# A helical minibinder for a DinB-like protein

The target is a DinB-like domain-containing protein from Ktedonobacterales, and the binder has 65 residues.

Target sequence: MTEQKSKVELLEMRRGLYTYFDALIAGLSEQQIQMPGVNGDWSVKDHIAHLTFWERLNLLEILKAIEQGTSWTDPGLESTEEVRDKTNQQVYLQNKDRSLADVLSEFQATHQQVMEYLEKLSEEELKTPYAWLGGYTIITWLSEPNGHYQEHEQYIRDWLAR

Starting binder: SRREKRRRKIRGLIRLLAFLKEYGSDQNNEEFVEVFLEIVAEVLKEIEELGDDELMDELLEVIEQ

The predicted pose of the binder on its target:
């Protein structure tokens, strides 16, 4: 697993993740998606908005930086838990009154933008370790188990199993 | 160095604040503003502990726009 996946394998893996989430959401009614209590006060819609925000702040900006030959600055939220928690609260507050249609549209647009960048970047660019990314390549960054999407999937599935 | 790593982290936090401000500009309410200012206070605390006037200027520019 430390040997890097090919670009084709990365694209298949990431596309599969997005397709899987689309299917998970498509199996829910609009009432279910908006019902609070999936994780504390959060509904499925809130989890979707949360995933969208962090992917746009981090992954999408990382990919843009590689394409532009610039760098990305990690806010280091692992060591700044208070800021992380308050940011999550901010995102929740910003999205709780947004329409479901807008939240879903932004989620899917973000996935499309990520796939467009991954397809555009060369095999070499995807396999290059970047110092500003903690020495990770894009392939290793996206290949780690227990990823952010899997974490929020688990909250949704646990809720559905109740 | 340790100081340089802290400076990079703080610049990442300032980028986060700029992103949050842009993202939420159309949905302001008092609760949103209150939470945002709590985040600013935490970032300010990090800058003050480092004692870096340049980072302070960068933060102020983001929050005043």
């Amino acid at each position: 697993m430390t040997e890097q996946k090919s670009k084709v394998e990365l694209l298949e893996m990431r596309r599969g993740l997005y397709t899987y989430f689309d299917a998970l959401i498509a199996g829910l009614s609009e009432q279910q998606i908006q019902m609070p209590g999936v994780n504390g006060d959060w509904s499925v819609k809130d989890h979707i908005a949360h995933l969208t925000f962090w992917e746009r702040l981090n992954l999408l900006e990382i990919l843009k930086a590689i394409e532009q030959g610039t760098s990305w600055t990690d806010p280091g939220l692992e060591s700044t838990e208070e800021v992380r928690d308050k940011t999550n609260q901010q995102v929740y507050l910003q999205n709780k009154d947004r329409s479901l249609a807008d939240v879903l549209s932004e989620f899917q647009a973000t996935h499309q933008q990520v796939m467009e960048y991954l397809e555009k970047l060369s095999e070499e660019e995807l396999k290059t370790p970047y110092a500003w990314l903690g020495g990770y390549t894009i392939i290793t960054w996206l290949s780690e188990p227990n990823g952010h999407y899997q974490e929020h999937e688990q909250y949704i599935r646990d809720w559905l199993a109740r | 160095s340790r100081r340089e790593k802290r400076r990079r982290k703080i610049r990442g936090l300032i980028r986060l604040l700029a992103f949050l401000k842009e993202y939420g500009s159309d949905q302001n309410n008092e609760e949103f503003v209150e939470v945002f200012l709590e985040i600013v206070a935490e970032v300010l605390k990090e800058i003050e502990e480092l004692g870096d006037d340049e980072l302070m200027d960068e933060l102020l520019e983001v929050i005043e726009q």

The site combines a hydrophobic patch (target F53, W54, L57), loop residues (W72, E78 to T80) and a largely polar helix (E82 to K96). The binder's first helix covers the patch with L16, F19 and L20, while its second follows the polar helix.

Nothing here is measured: all structures and effects on binding are a model's predictions. Every change is in the binder, and each mutant is compared with the baseline, the best design so far.

## The first helix and its neighbours

What does K9->I + L13->I + Q27->H do?

Result: The mutant is expected to be a much weaker binder, and cannot be reliably placed on the target. Binder K9 and L13 only skim the target around P75, while Q27 hydrogen-bonds to the backbone of target Q94. Losing that bond may matter, but the changes cannot be separated.

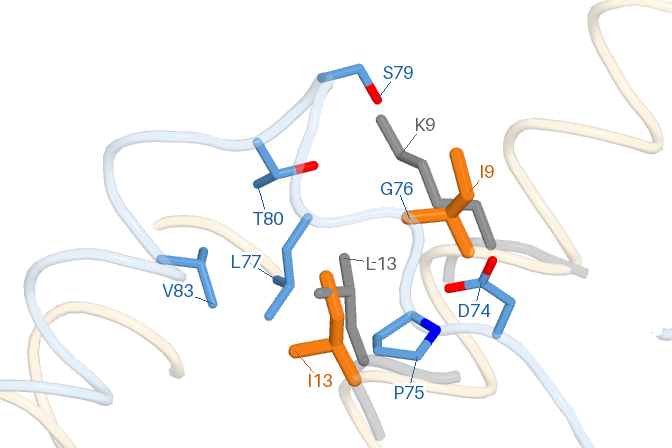
K9->I and L13->I overlaid on the baseline pose near target P75, T80 and V83, with old side chains gray, new ones orange and target residues blue. Dashes in these pictures mark polar contacts in a single prediction; a bond that most other predictions lack is treated as absent in the text.

Is G24->T, near the end of the first helix, a good exchange?

Result: It is expected to hurt. Threonine rests against target Q94, which glycine hardly reaches, but binder R15 leaves target W72 and binder V35 leaves target Q89. The added bulk may nudge the binder out of position.

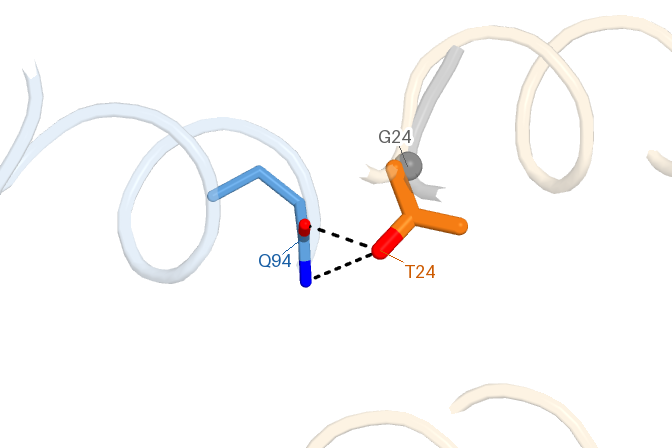
G24->T beside target Q94.

## Along the polar helix

How about L13->Q + E31->R + I39->E?

Result: The modelled interaction gets far weaker, with no dependable pose. Binder L13 is marginal, E31 leans on target L93, and I39 lies along target K86. Reversing one charge and putting another into a hydrophobic contact are both plausible causes.

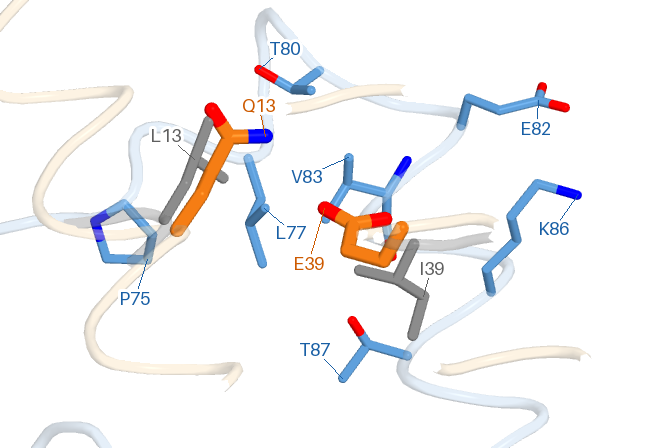
I39->E and L13->Q overlaid on the baseline pose near target L77, V83 and K86.

What follows from F19->Y + F32->V + E58->Q?

Result: This combination is predicted to stabilize the complex and becomes the baseline. Tyrosine keeps phenylalanine's place on target F53 and L57. Valine trades target Q90 for L93, a natural hydrophobic partner, and retains Q94. Position 58, in the third helix, stays off the target. No single change can take the credit.

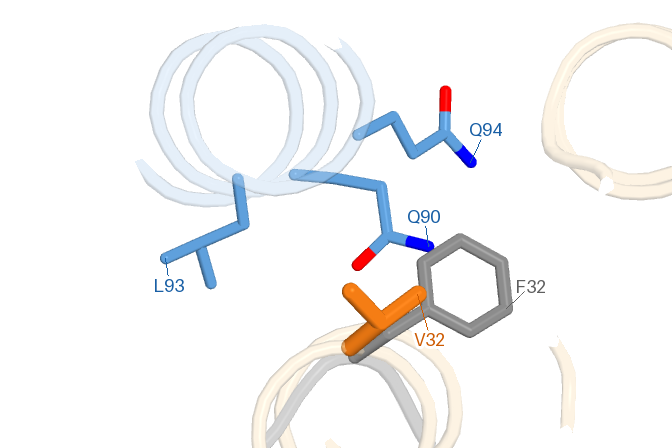
F32->V with target Q90, L93 and Q94.

Does V43->I, one extra carbon in the second helix, matter?

Result: It is expected to help, and is carried forward. Neither side chain steadily touches the target, so the effect is probably indirect. Binder E31 gains a salt bridge to target K96, Y23 a hydrogen bond to target R98, and Y19 a contact with target E61, although binder R15 loses its backbone bonds to the target.

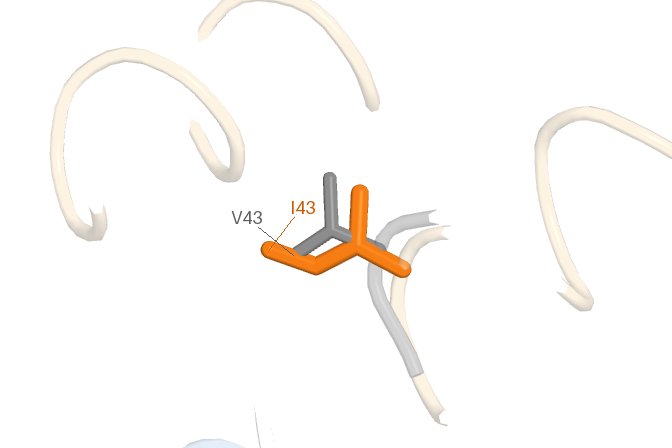
V43->I, with no target residue close enough to draw.

And E31->Q?

Result: The mutant is expected to be a far weaker binder, with no trustworthy placement. Glutamate touches target L93 and pairs with K96, whereas glutamine is similar in shape but uncharged. Charge seems important here, although earlier baselines manage without that salt bridge.

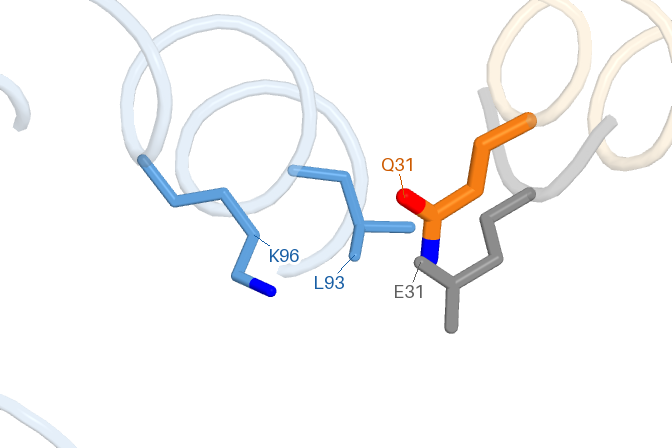
E31->Q near target L93 and K96.

## The target's loop and hydrophobic patch

What happens with G12->N, in the first helix?

Result: The modelled interaction gets weaker. Glycine merely brushes target T73 and P75, while asparagine touches T73 and hydrogen-bonds to E78. However, binder L13 and L16 part from target V83 and T87, suggesting that the new bond costs better packing.

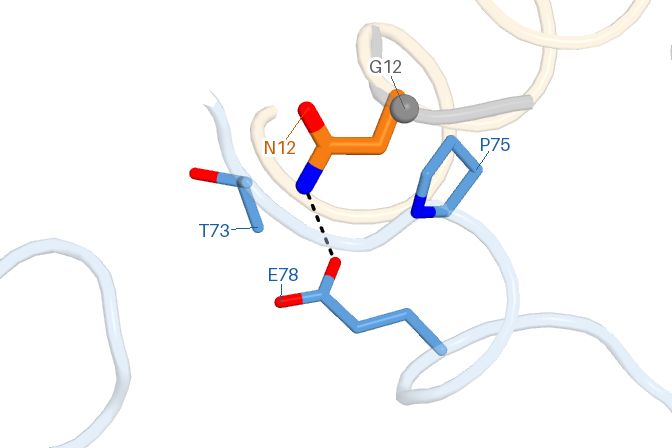
G12->N with target T73, P75 and E78.

How does L13->S + Y19->F + Y23->Q fare?

Result: It is predicted to destabilize the complex. Serine keeps target V83 and adds a backbone bond to T80, and phenylalanine stays on the patch. Glutamine still touches target F53 but lacks tyrosine's hydrogen bonds to N95, R98 and E106, one possible cause. The bridge from binder E31 to target K96 also goes.

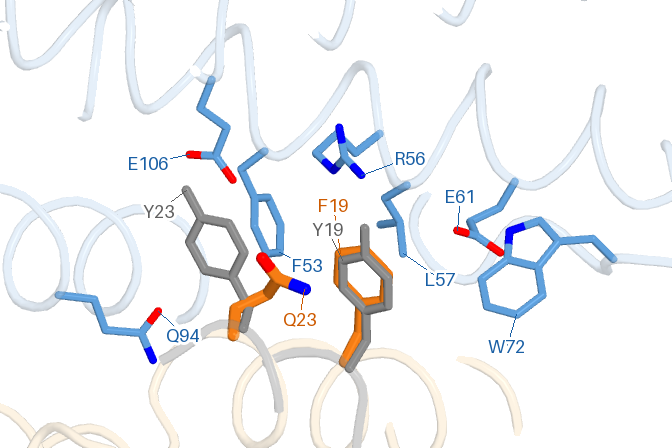
Y19->F and Y23->Q near target F53, L57, Q94 and E106.

What about E46->Q, further along the second helix?

Result: This change is expected to hurt. Both side chains only graze target T80, and glutamine also grazes V83. Binder E42 loses touch with target K86, but the contacts offer no clear explanation.

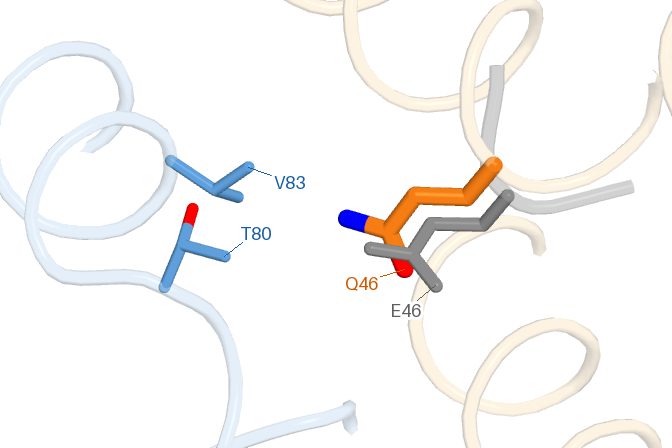
E46->Q beside target T80 and V83.

Where does L13->S + Y19->F + G24->T lead?

Result: A weaker binder is expected. Serine again bonds to the backbone of target T80, and phenylalanine again adds R56. Threonine hydrogen-bonds to target Q94, but binder L20 and Q27 lose their links to it. As with G24->T alone, crowding is plausible.

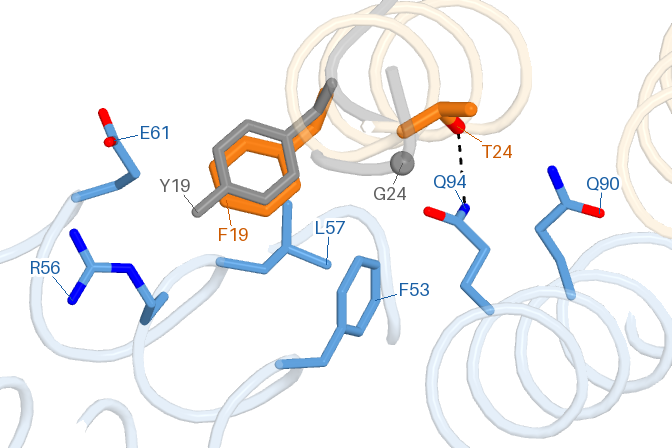
Y19->F and G24->T near target F53, L57 and Q94.

What comes of Y19->F + Y23->Q + E34->K?

Result: The modelled interaction gets much weaker, and the binder shifts. Position 19 exchanges target L57 and E61 for L77, position 23 loses its steady contacts, and binder L20 leaves target F53 and T87. Position 34 has no steady partner before or after, though its reversed charge could act at a distance.

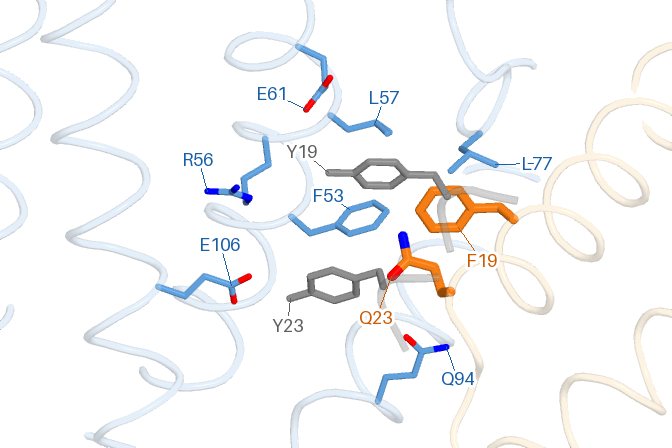
Y19->F and Y23->Q near target F53, L57 and L77.

Does R15->V, at the edge of the interface, make a difference?

Result: It is predicted to destabilize the complex severely, leaving the pose uncertain. Arginine only grazes target T73 in the baseline, so contacts explain little. Its charge or its stronger preference for helices may contribute.

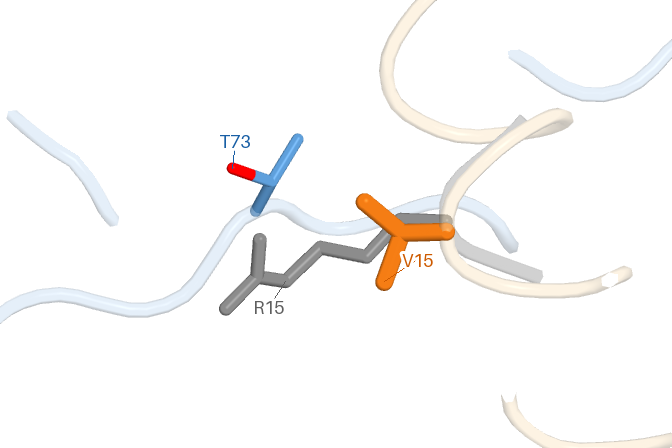
R15->V overlaid on the baseline pose beside target T73.

## Across both binder helices

What is the effect of V32->Y?

Result: The modelled interaction gets weaker. Tyrosine touches target Q90, L93 and Q94 but lacks the backbone bond to Q90 seen with valine. Binder Y23 also loses its bonds to target R98 and E106, so the large ring may disturb the neighbouring fit.

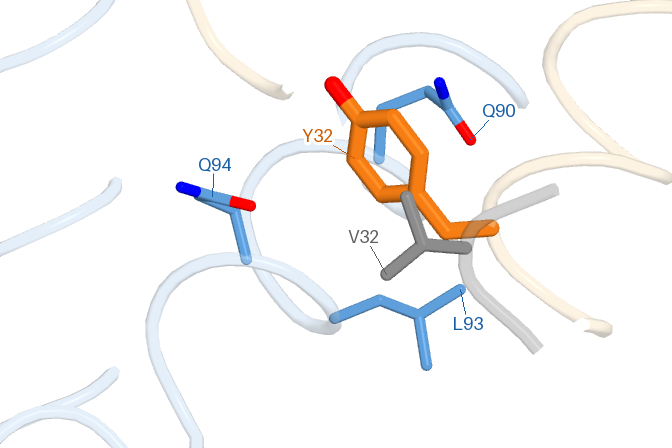
V32->Y with target Q90, L93 and Q94.

And Y19->F + V32->F + I43->V?

Result: Restoring these starting residues is expected to hurt greatly. Position 19 swaps target E61 for R56, position 32 gives up L93 and Q94, and position 43 remains out of contact. The links to target K96 and R98 that arrived with I43 disappear.

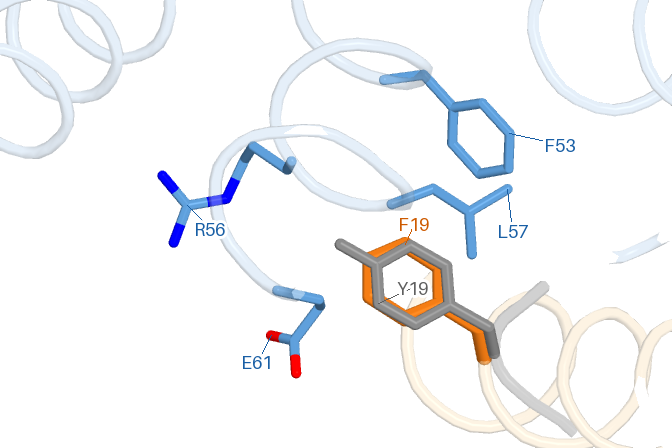
Y19->F with target F53, R56, L57 and E61.

How does R15->F + D26->G + E42->I compare?

Result: It is expected to be a much weaker binder. Phenylalanine reaches target L57 and P75, which arginine does not, but isoleucine lacks glutamate's close fit against target V83 and K86. Position 26 has no steady target contact, though glycine may loosen its loop. Blame cannot be assigned, but this is another loss without R15.

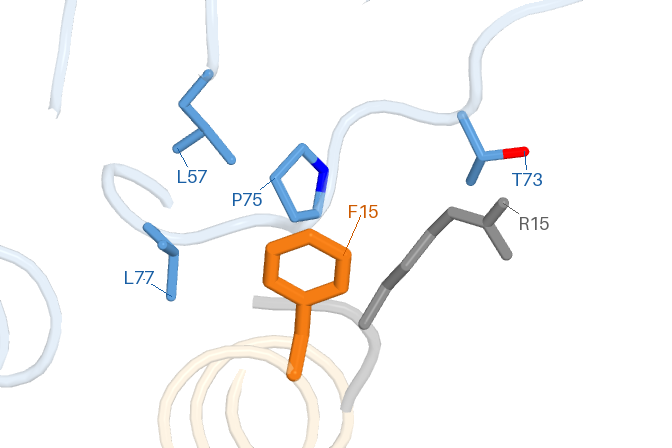
R15->F near target L57, T73 and P75.

What does L13->S + E42->I + Q65->S bring?

Result: The modelled interaction gets stronger, and all three changes are kept. Leucine touches only target V83, whereas serine adds S79 and hydrogen-bonds to T80, suiting this polar loop. Isoleucine moves from target V83 and K86 to E82, where glutamate would risk repulsion. The terminal residue stays clear of the target. Both L13->S and E42->I also occur in losing mutants, so context evidently matters.

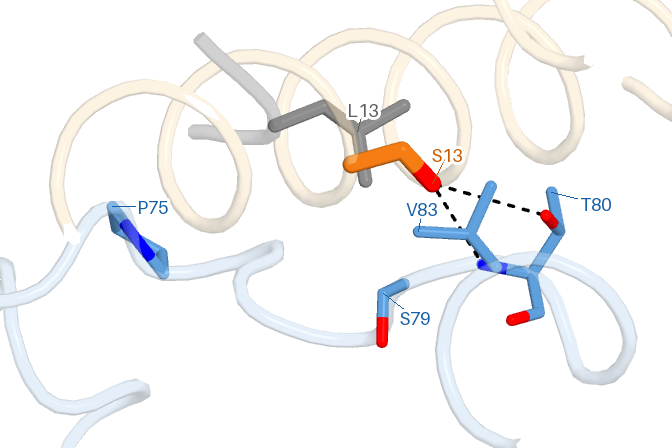
L13->S with target P75, S79, T80 and V83.

## What this target wants

That last mutant is the best overall, and is expected to be a far stronger binder than the start, with a confidently modelled interface. It carries L13->S + F19->Y + F32->V + E42->I + V43->I + E58->Q + Q65->S.

Final binder: SRREKRRRKIRGSIRLLAYLKEYGSDQNNEEVVEVFLEIVAIILKEIEELGDDELMDQLLEVIES

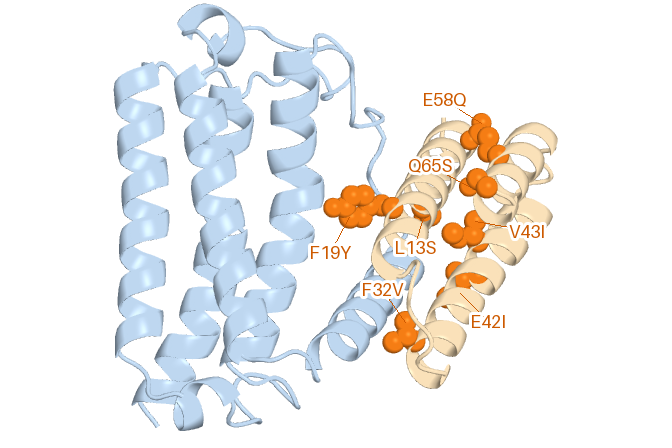
The final complex, with the target pale blue, the binder pale orange and side chains that differ from the start as orange spheres.

The predictions favor leucines at binder 16 and 20 and tyrosines at 19 and 23, covering target F53, W54, L57 and T87 and reaching Q94 and N95. Along the polar helix, they favor compact V32 against target L93, hydrophobic V35, F36 and I39 against target K86 to Q90, and acidic E38 paired with K86. Near target T80 to V83, they favor small, polar S13 alongside I42 and I43, though only V43->I is shown to improve the prediction on its own.

They disfavor enlarging binder G12 or G24, putting a ring at 32, replacing R15 or Y23, and neutralizing E31 or E46. Individual bonds are a poor guide: the final design lacks the links to target K96 and R98, and several mutants gain a hydrogen bond yet are predicted to bind more weakly. The fit of the whole interface appears to matter most.